A glutamate on a strand of Acetyltransferase Pat, from Betaproteobacteria, offers a binder both a charged side chain and a backbone open to hydrogen bonding. Here Pat is the target of a 69-residue, three-helix minibinder. All structures and outcomes are computed predictions, not measurements.

Target sequence: MNDARHYRAEDRLRDGRSVVIRAITPADKQALLAAYHELDPGTVYMRFFTAHGEPTAKELRDWTEVDFVSIVRLVACVAEGSGERIIGGASMARLAAGDAATSEAEISFTIEEDFQGQGLAGKLLQHLATLARAQGIRRFVAETLLANQAMLAVFRSSGLPMQRRTEDGVVHVSLEL

Starting binder: SESRLLRLFRIFVQDLGSLARFYSIEGLRQIFEEFYPRLKAVAAAEGDDEDADFVFFELEELYKRFVEK

Backbone model:
């Protein structure tokens, strides 16, 4: 049985810097709070945090204490001093039909501005795909605005069979695993 | 189940950080201005005043934060 909760892999950014892609842990609350303070104002309002400022203790708990069955969450880290800095992450949430889990998961990505353009979203997608296949997930779904061409490019270049449908400026993406 | 209005707003919020990095403030303003009437039309069709009040309040706050200083 694969244990997504203990996932850890080494990878590299395009510029050659080493990055660790690993499962999020409850111990990451302080690092996430620090990463939150490094984000520009535009990133602070992301769907994970409302318009009310710093993450609450409950939000940090919900973000870092996932079951790794219905929700899998990875973080990307680089070395910083004697420790590490979270520079991005990816999540998959297994979709349900009624009370039953399906073989599909909705995915999402967050990458710190200074680390954009380094291929990290594509790497996170491949790491999620590895965990997803091990859990019997066969398809990723995502919804993004048509204006978000950077994210659409990540999906397009993934090497995964892709279907897309655009409605009202929203692109619905399906990737086969 | 999630209403169509809430779904569209969720997708907008999900993408907003990336859009803010990719587009200039003027470009982002135009994205808000194009998205707003789309949400208004969906809200009118659905008739859920509580969802509409929530979404448009939050959208105004996001506009202030990302487009106005």
């Amino acid at each position: 049985m694969n244990d997504a909760r203990h996932y850890r892999a080494e990878d590299r950014l395009r510029d050659g810097r080493s990055v660790v892609i690993r499962a999020i842990t409850p111990a990451d609350k302080q690092a996430l709070l620090a990463a939150y303070h490094e984000l520009d104002p535009g990133t602070v309002y992301m769907r994970f945090f409302t318009a009310h400022g710093e993450p609450t203790a409950k939000e940090l708990r919900d973000w870092t204490e996932v079951d790794f069955v219905s929700i899998v969450r990875l973080v990307a880290c680089v070395a910083e001093g004697s420790g590490e800095r979270i520079i991005g992450g990816a999540s998959m949430a297994r979709l349900a039909a009624g009370d039953a889990a399906t073989s599909e998961a909705e995915i999402s990505f967050t990458i710190e501005e200074d680390f954009q353009g380094q291929g990290l979203a594509g790497k996170l997608l491949q790491h999620l795909a590895t965990l997803a296949r091990a859990q019997g997930i066969r398809r990723f779904v995502a919804e993004t605005l048509l204006a978000n061409q950077a994210m659409l490019a990540v999906f397009r270049s993934s090497g995964l069979p892709m279907q897309r449908r655009t409605e009202d400026g929203v692109v619905h993406v399906s990737l086969e695993l | 189940s999630e209403s169509r209005l809430l779904r569209l707003f969720r997708i907008f919020v999900q993408d907003l950080g990336s859009l803010a990095r990719f587009y200039s403030i003027e470009g982002l303003r135009q994205i808000f201005e194009e998205f707003y009437p789309r949400l208004k039309a969906v809200a009118a069709a659905e008739g859920d005043d509580e969802d509409a009040d929530f979404v448009f309040f939050e959208l105004e706050e996001l506009y202030k934060r990302f487009v106005e200083k």

That glutamate, Glu143, forms salt bridges with binder Arg7 and Arg10, while its backbone hydrogen-bonds to binder Gln14. Each candidate mutates the reference, the best binder so far, beginning with this one.

## Candidate 1

What follows from changing arginine 21 to alanine, tyrosine 23 to leucine, glutamate 58 to histidine and phenylalanine 66 to tyrosine?

The candidate ranks far lower and cannot be placed reliably. In the reference, these residues meet target Gln116, Ala147, Ala51 (faintly) and Pro41, respectively. Leucine cannot reproduce the loop tyrosine's hydrogen bond to Pat's Ala147 backbone, one possible cause among several.

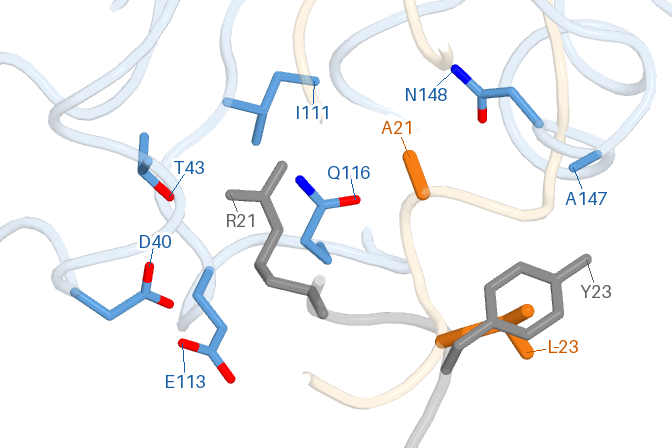
Arginine 21 to alanine and tyrosine 23 to leucine, overlaid on the earlier pose, with old side chains gray, new ones orange and target residues, including Gln116 and Ala147, blue. Here and below, any dashes link polar atoms that lie close in one sampled model; only those that persist from model to model count as bonds in the text.

## Candidate 2

How do valine 13 to phenylalanine and glutamate 58 to glutamine fare?

They are computed to be strongly unfavorable, leaving the binding mode uncertain. The original residues only graze target Tyr45 and Ala51. A bulky ring on helix 1 might crowd the interface, but the contacts do not settle this.

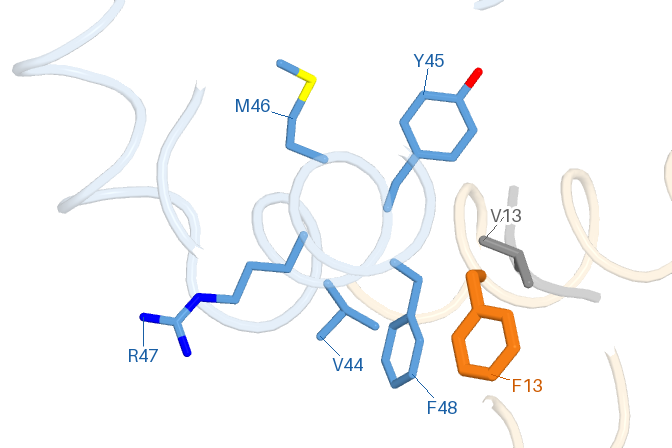
Valine 13 to phenylalanine, with target Tyr45 and Met46.

## Candidate 3

What about glycine 17 to proline with glutamate 61 to arginine?

This pair is predicted to improve binding greatly, and the candidate becomes the reference. Glycine had no lasting contact, whereas proline rests against target Glu113. Position 61, on helix 3, has no stable partner before or after. Proline often disrupts helices, but here its ring may add packing and rigidity, although neither mutation is tested alone.

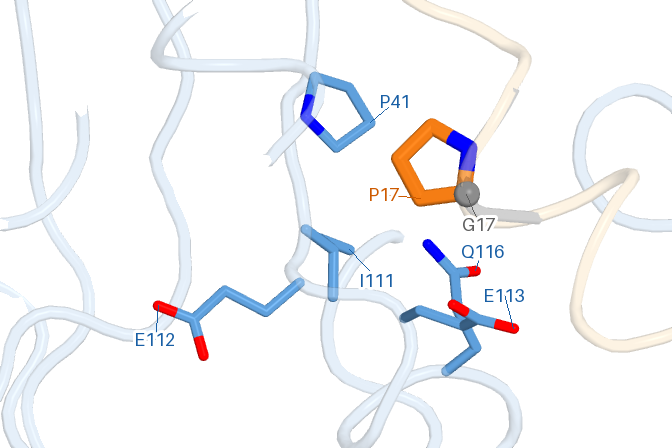
Glycine 17 to proline near target Glu113, with the old binder overlaid on the new pose.

## Candidate 4

What does arginine 7 to tyrosine do?

It is predicted to impair binding severely. In the reference, this helix 1 arginine forms salt bridges with target Glu106 and Glu143. Tyrosine still lies against the latter but is neutral, suggesting that this acidic patch needs positive charge.

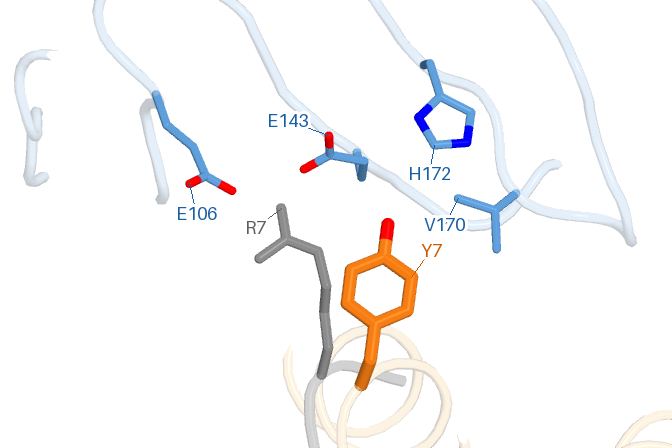
Arginine 7 to tyrosine, with target Glu106 and Glu143.

## Candidate 5

Where does a candidate with arginine 7 to asparagine and glutamate 58 to phenylalanine rank?

It ranks far lower, with no dependable placement. Binder Glu58 has no steady partner in this reference, so the lost salt bridges to target Glu106 and Glu143 are a plausible cause, though phenylalanine may contribute.

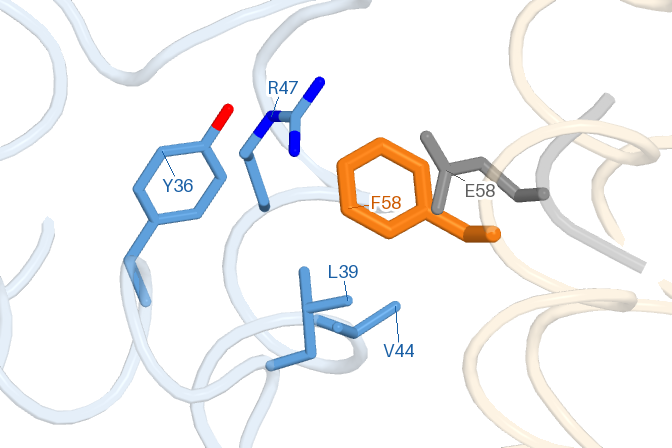
Glutamate 58 to phenylalanine, with target Val44 and Arg47.

## Candidate 6

What comes of arginine 21 to alanine, glutamate 50 to proline, phenylalanine 57 to arginine and phenylalanine 66 to arginine?

The candidate is predicted to bind more tightly, and all four mutations carry forward. On helix 3, position 66 trades packing against target Pro41 for salt bridges with target Asp40 and Glu113. Binder Ala21 retains contact with Pat's Gln116, while positions 50 and 57 remain unengaged. Charge pairing may explain the gain, but its share is not isolated.

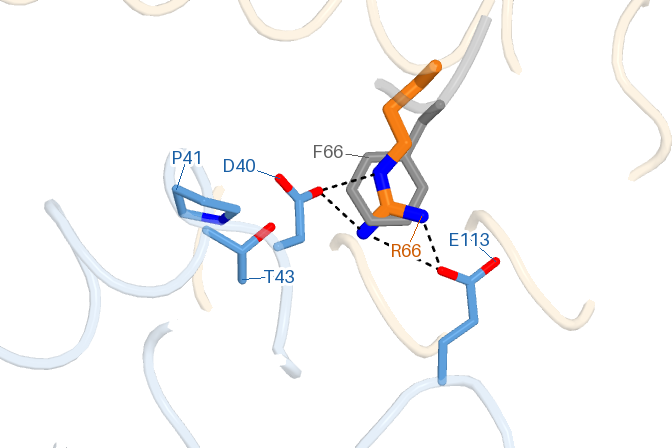
Phenylalanine 66 to arginine, with target Asp40, Pro41 and Glu113.

## Candidate 7

How do arginine 4 to lysine and arginine 38 to histidine compare with the reference?

Together they rank far lower, and the complex is poorly defined. Binder Arg4 has no lasting contact by now, but Arg38, on helix 2, leans on target Asp168 and hydrogen-bonds to its backbone. Histidine may be too short to do likewise.

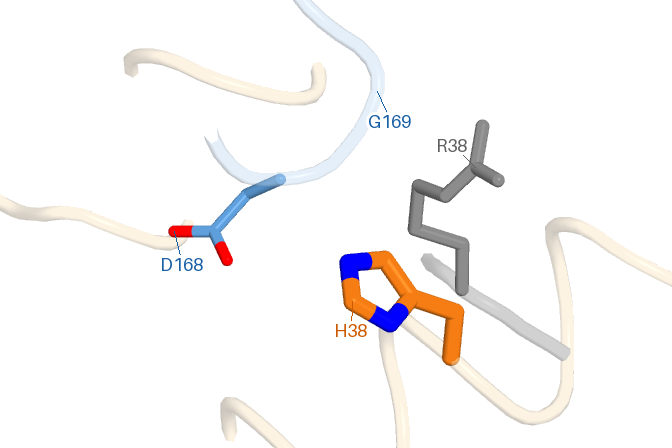
Arginine 38 to histidine, with target Asp168 and Gly169.

## Candidate 8

What is the effect of phenylalanine 22 to asparagine plus glutamate 58 to asparagine?

Predicted binding is much weaker. Position 22 still brushes target Ala150, position 58 loses a faint touch on target Gly42, and binder Ile11 gains packing against target Val170. These small shifts do not explain so large a drop.

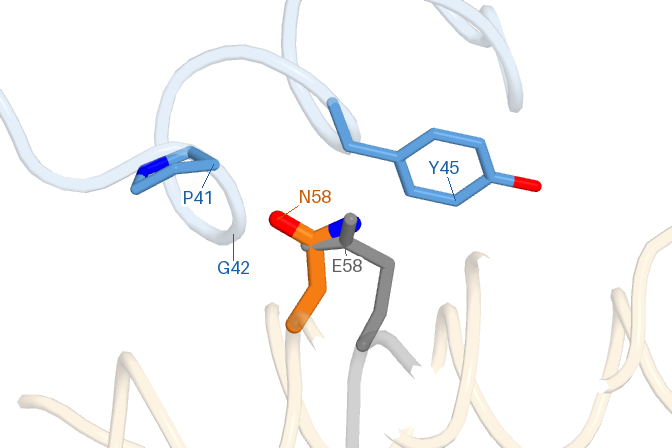
Glutamate 58 to asparagine, with target Gly42 and Tyr45.

## Candidate 9

What happens on changing proline 17 to arginine?

The mutation is computed to be highly unfavorable. Proline's neighbor, target Glu113, might seem to invite a positive charge, yet no trustworthy arrangement emerges. The ring's compact shape or backbone constraint probably matters more.

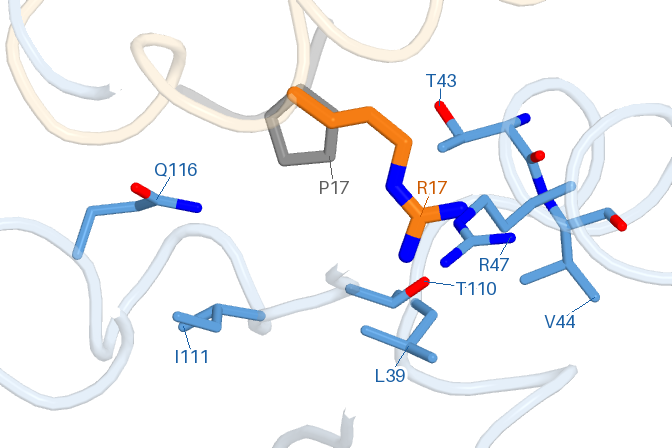
Proline 17 to arginine, overlaid on the earlier pose, with target Thr43, Ile111 and Gln116.

## Candidate 10

How does the binder respond to phenylalanine 12 to methionine, glutamine 14 to asparagine, alanine 21 to serine and arginine 65 to glutamine?

It ranks far lower, and its position is uncertain. The original residues respectively touch Pat's Leu145, hydrogen-bond to its Glu143 backbone, meet its Gln116 and pair with its Asp40. Shortening the amide or removing the charge could each be costly.

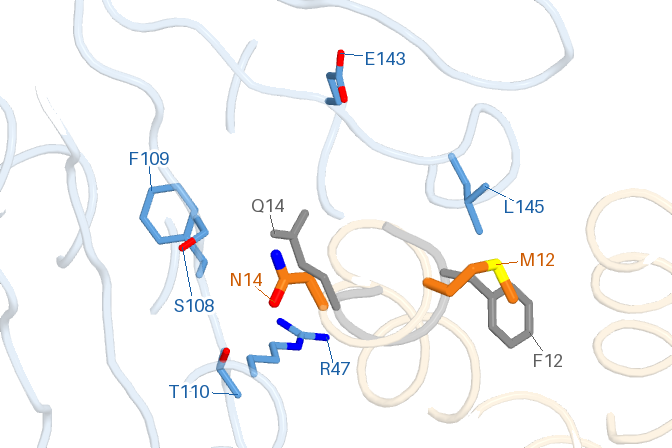
Glutamine 14 to asparagine and phenylalanine 12 to methionine, with target Glu143 and Leu145.

## Candidate 11

What results from aspartate 15 to serine, alanine 20 to tyrosine, arginine 38 to asparagine and phenylalanine 54 to lysine?

The set is predicted to impair binding sharply, with no reliable fit. Binder Asp15 hydrogen-bonds to target Thr144, Asn148 and the Leu145 backbone, a network serine probably cannot span. Contacts with target Asp168 and Ala51 are also at risk, as is a slight one with Glu113, so the cause remains open.

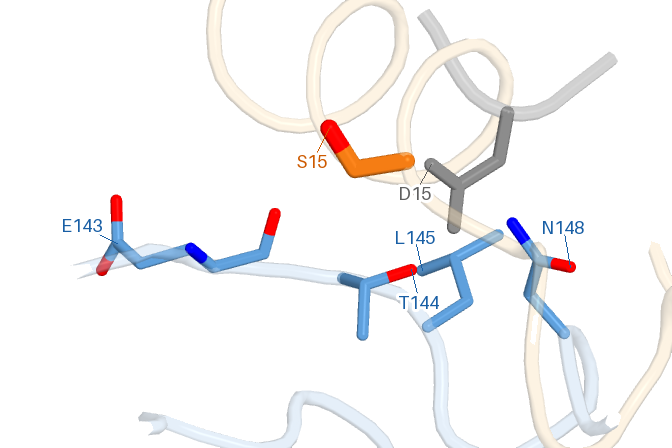
Aspartate 15 to serine, overlaid on the earlier pose, with target Thr144, Leu145 and Asn148.

## Candidate 12

How does phenylalanine 35 to threonine fare?

It ranks far lower and yields no convincing complex. This helix 2 residue only skims target Leu145, too little to explain the result. Its ring may instead support the binder's own fold.

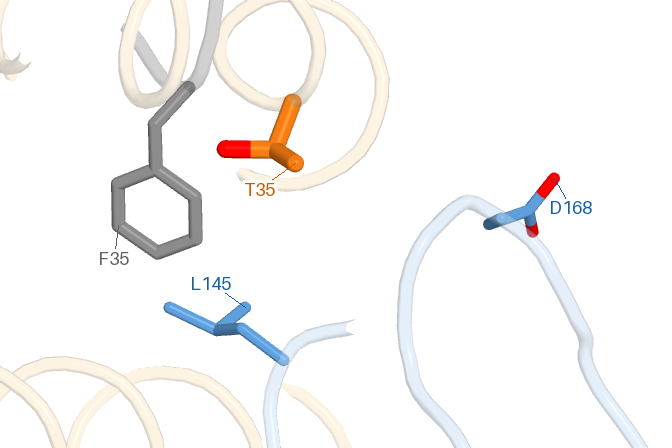
Phenylalanine 35 to threonine, with target Leu145 and Asp168.

## Candidate 13

What if arginine 4 to lysine accompanies phenylalanine 35 to threonine?

This candidate is predicted to bind far more weakly than the reference, again without a settled placement. Binder Arg4 has no steady contact to lose, and the threonine alone already produces a large drop, so lysine's effect is unknown.

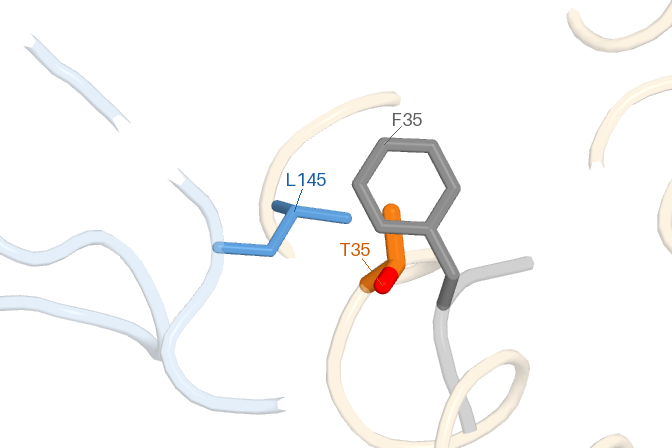
Phenylalanine 35 to threonine, overlaid on the earlier pose, with target Leu145.

## Candidate 14

Where do leucine 19 to glutamine, alanine 21 to lysine, arginine 38 to asparagine and arginine 65 to asparagine lead?

The combination is computed to be very unfavorable, and its contacts cannot be assigned. Binder Leu19 had nestled against target Ala147 and Asn148, which a polar glutamine may do less well. The other mutations could disturb contacts with target Gln116, Asp168 and Asp40.

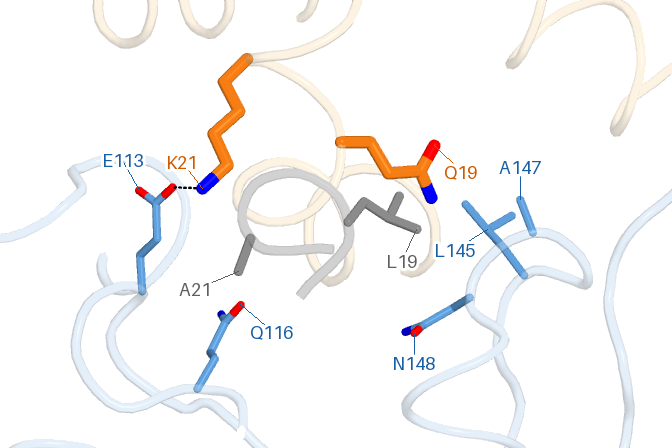
Leucine 19 to glutamine and alanine 21 to lysine, with target Gln116, Ala147 and Asn148.

## Candidate 15

What does proline 17 to alanine do?

It ranks far lower, with no secure orientation. Alanine is small and suits helices, yet like arginine it cannot stand in for the ring beside target Glu113. This suggests a need for proline's particular geometry.

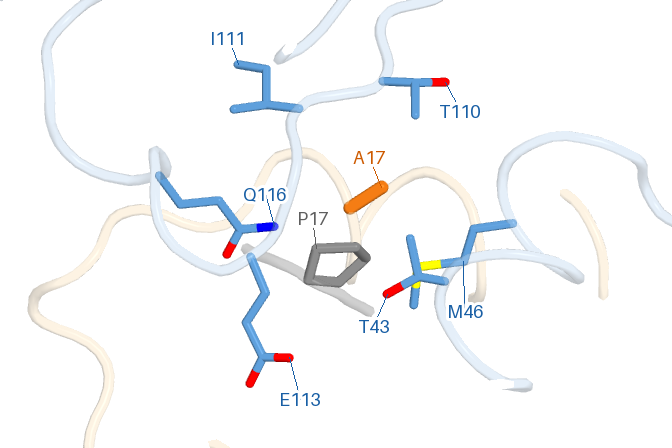
Proline 17 to alanine, with target Ile111, Glu113 and Gln116.

## Candidate 16

What about arginine 4 to phenylalanine, leucine 19 to isoleucine, arginine 38 to glutamine and glutamate 58 to aspartate?

Much weaker binding is predicted, and the interface is unresolved. Isoleucine's branching may fit poorly against target Ala147 and Asn148, and glutamine may miss the target's Asp168 backbone. Binder positions 4 and 58 had little or no contact, but cannot be cleared.

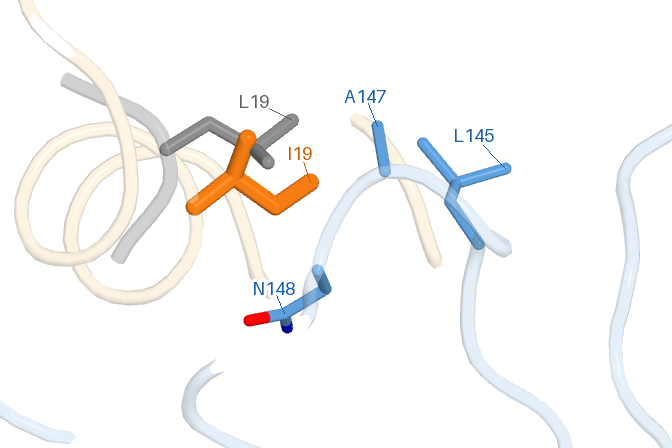
Leucine 19 to isoleucine, overlaid on the earlier pose, with target Ala147 and Asn148.

## Candidate 17

How does phenylalanine 22 to asparagine fare alone?

It ranks higher and is kept. Both side chains only brush target Ala150 from helix 1, so the contacts do not explain the gain. Candidate 8 made this mutation on the same reference, which implicates its other mutation, glutamate 58 to asparagine, in that drop.

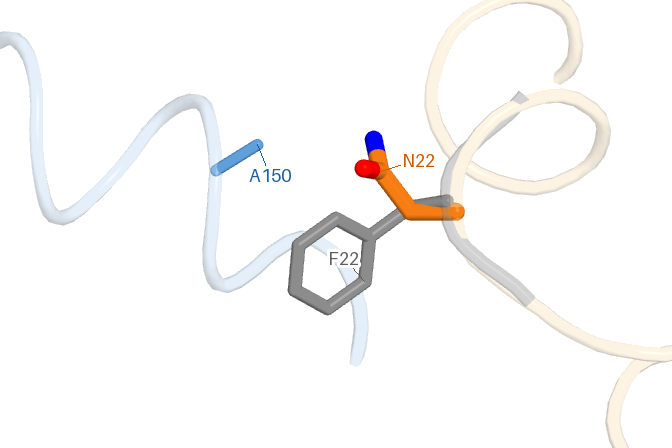
Phenylalanine 22 to asparagine, with target Ala150.

## What the predictions favor

Candidate 17 is the best design overall, ranking far higher than the start, with a confidently predicted interface. It carries the new residues Pro17, Ala21, Asn22, Pro50, Arg57, Arg61 and Arg66.

Final binder: SESRLLRLFRIFVQDLPSLAANYSIEGLRQIFEEFYPRLKAVAAAEGDDPDADFVFRELERLYKRRVEK

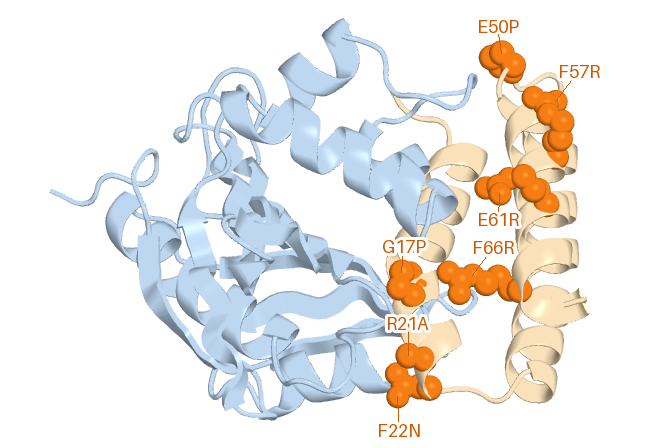
The final complex, with the target pale blue, the binder pale orange and side chains that differ from the start as orange spheres.

The predictions favor an interface carried by helix 1. Nonpolar binder residues Ile11, Phe12 and Leu19 cover the target stretch from Glu143 to Asn148, while polar Gln14, Asp15 and Ser18 hydrogen-bond to it. Positive charge suits Pat's acidic patches, with binder Arg7 facing target Glu106 and Glu143, and binder Arg66 facing target Asp40 and Glu113.

Single mutations give the clearest preferences in the binder: arginine over tyrosine at 7, proline over alanine or arginine at 17, asparagine over phenylalanine at 22, and phenylalanine over threonine at 35. Combined mutations argue, less directly, for keeping the long side chain of Arg38 and the glutamate at 58. The predictions also caution against treating a residue as expendable merely because it makes little contact with the target.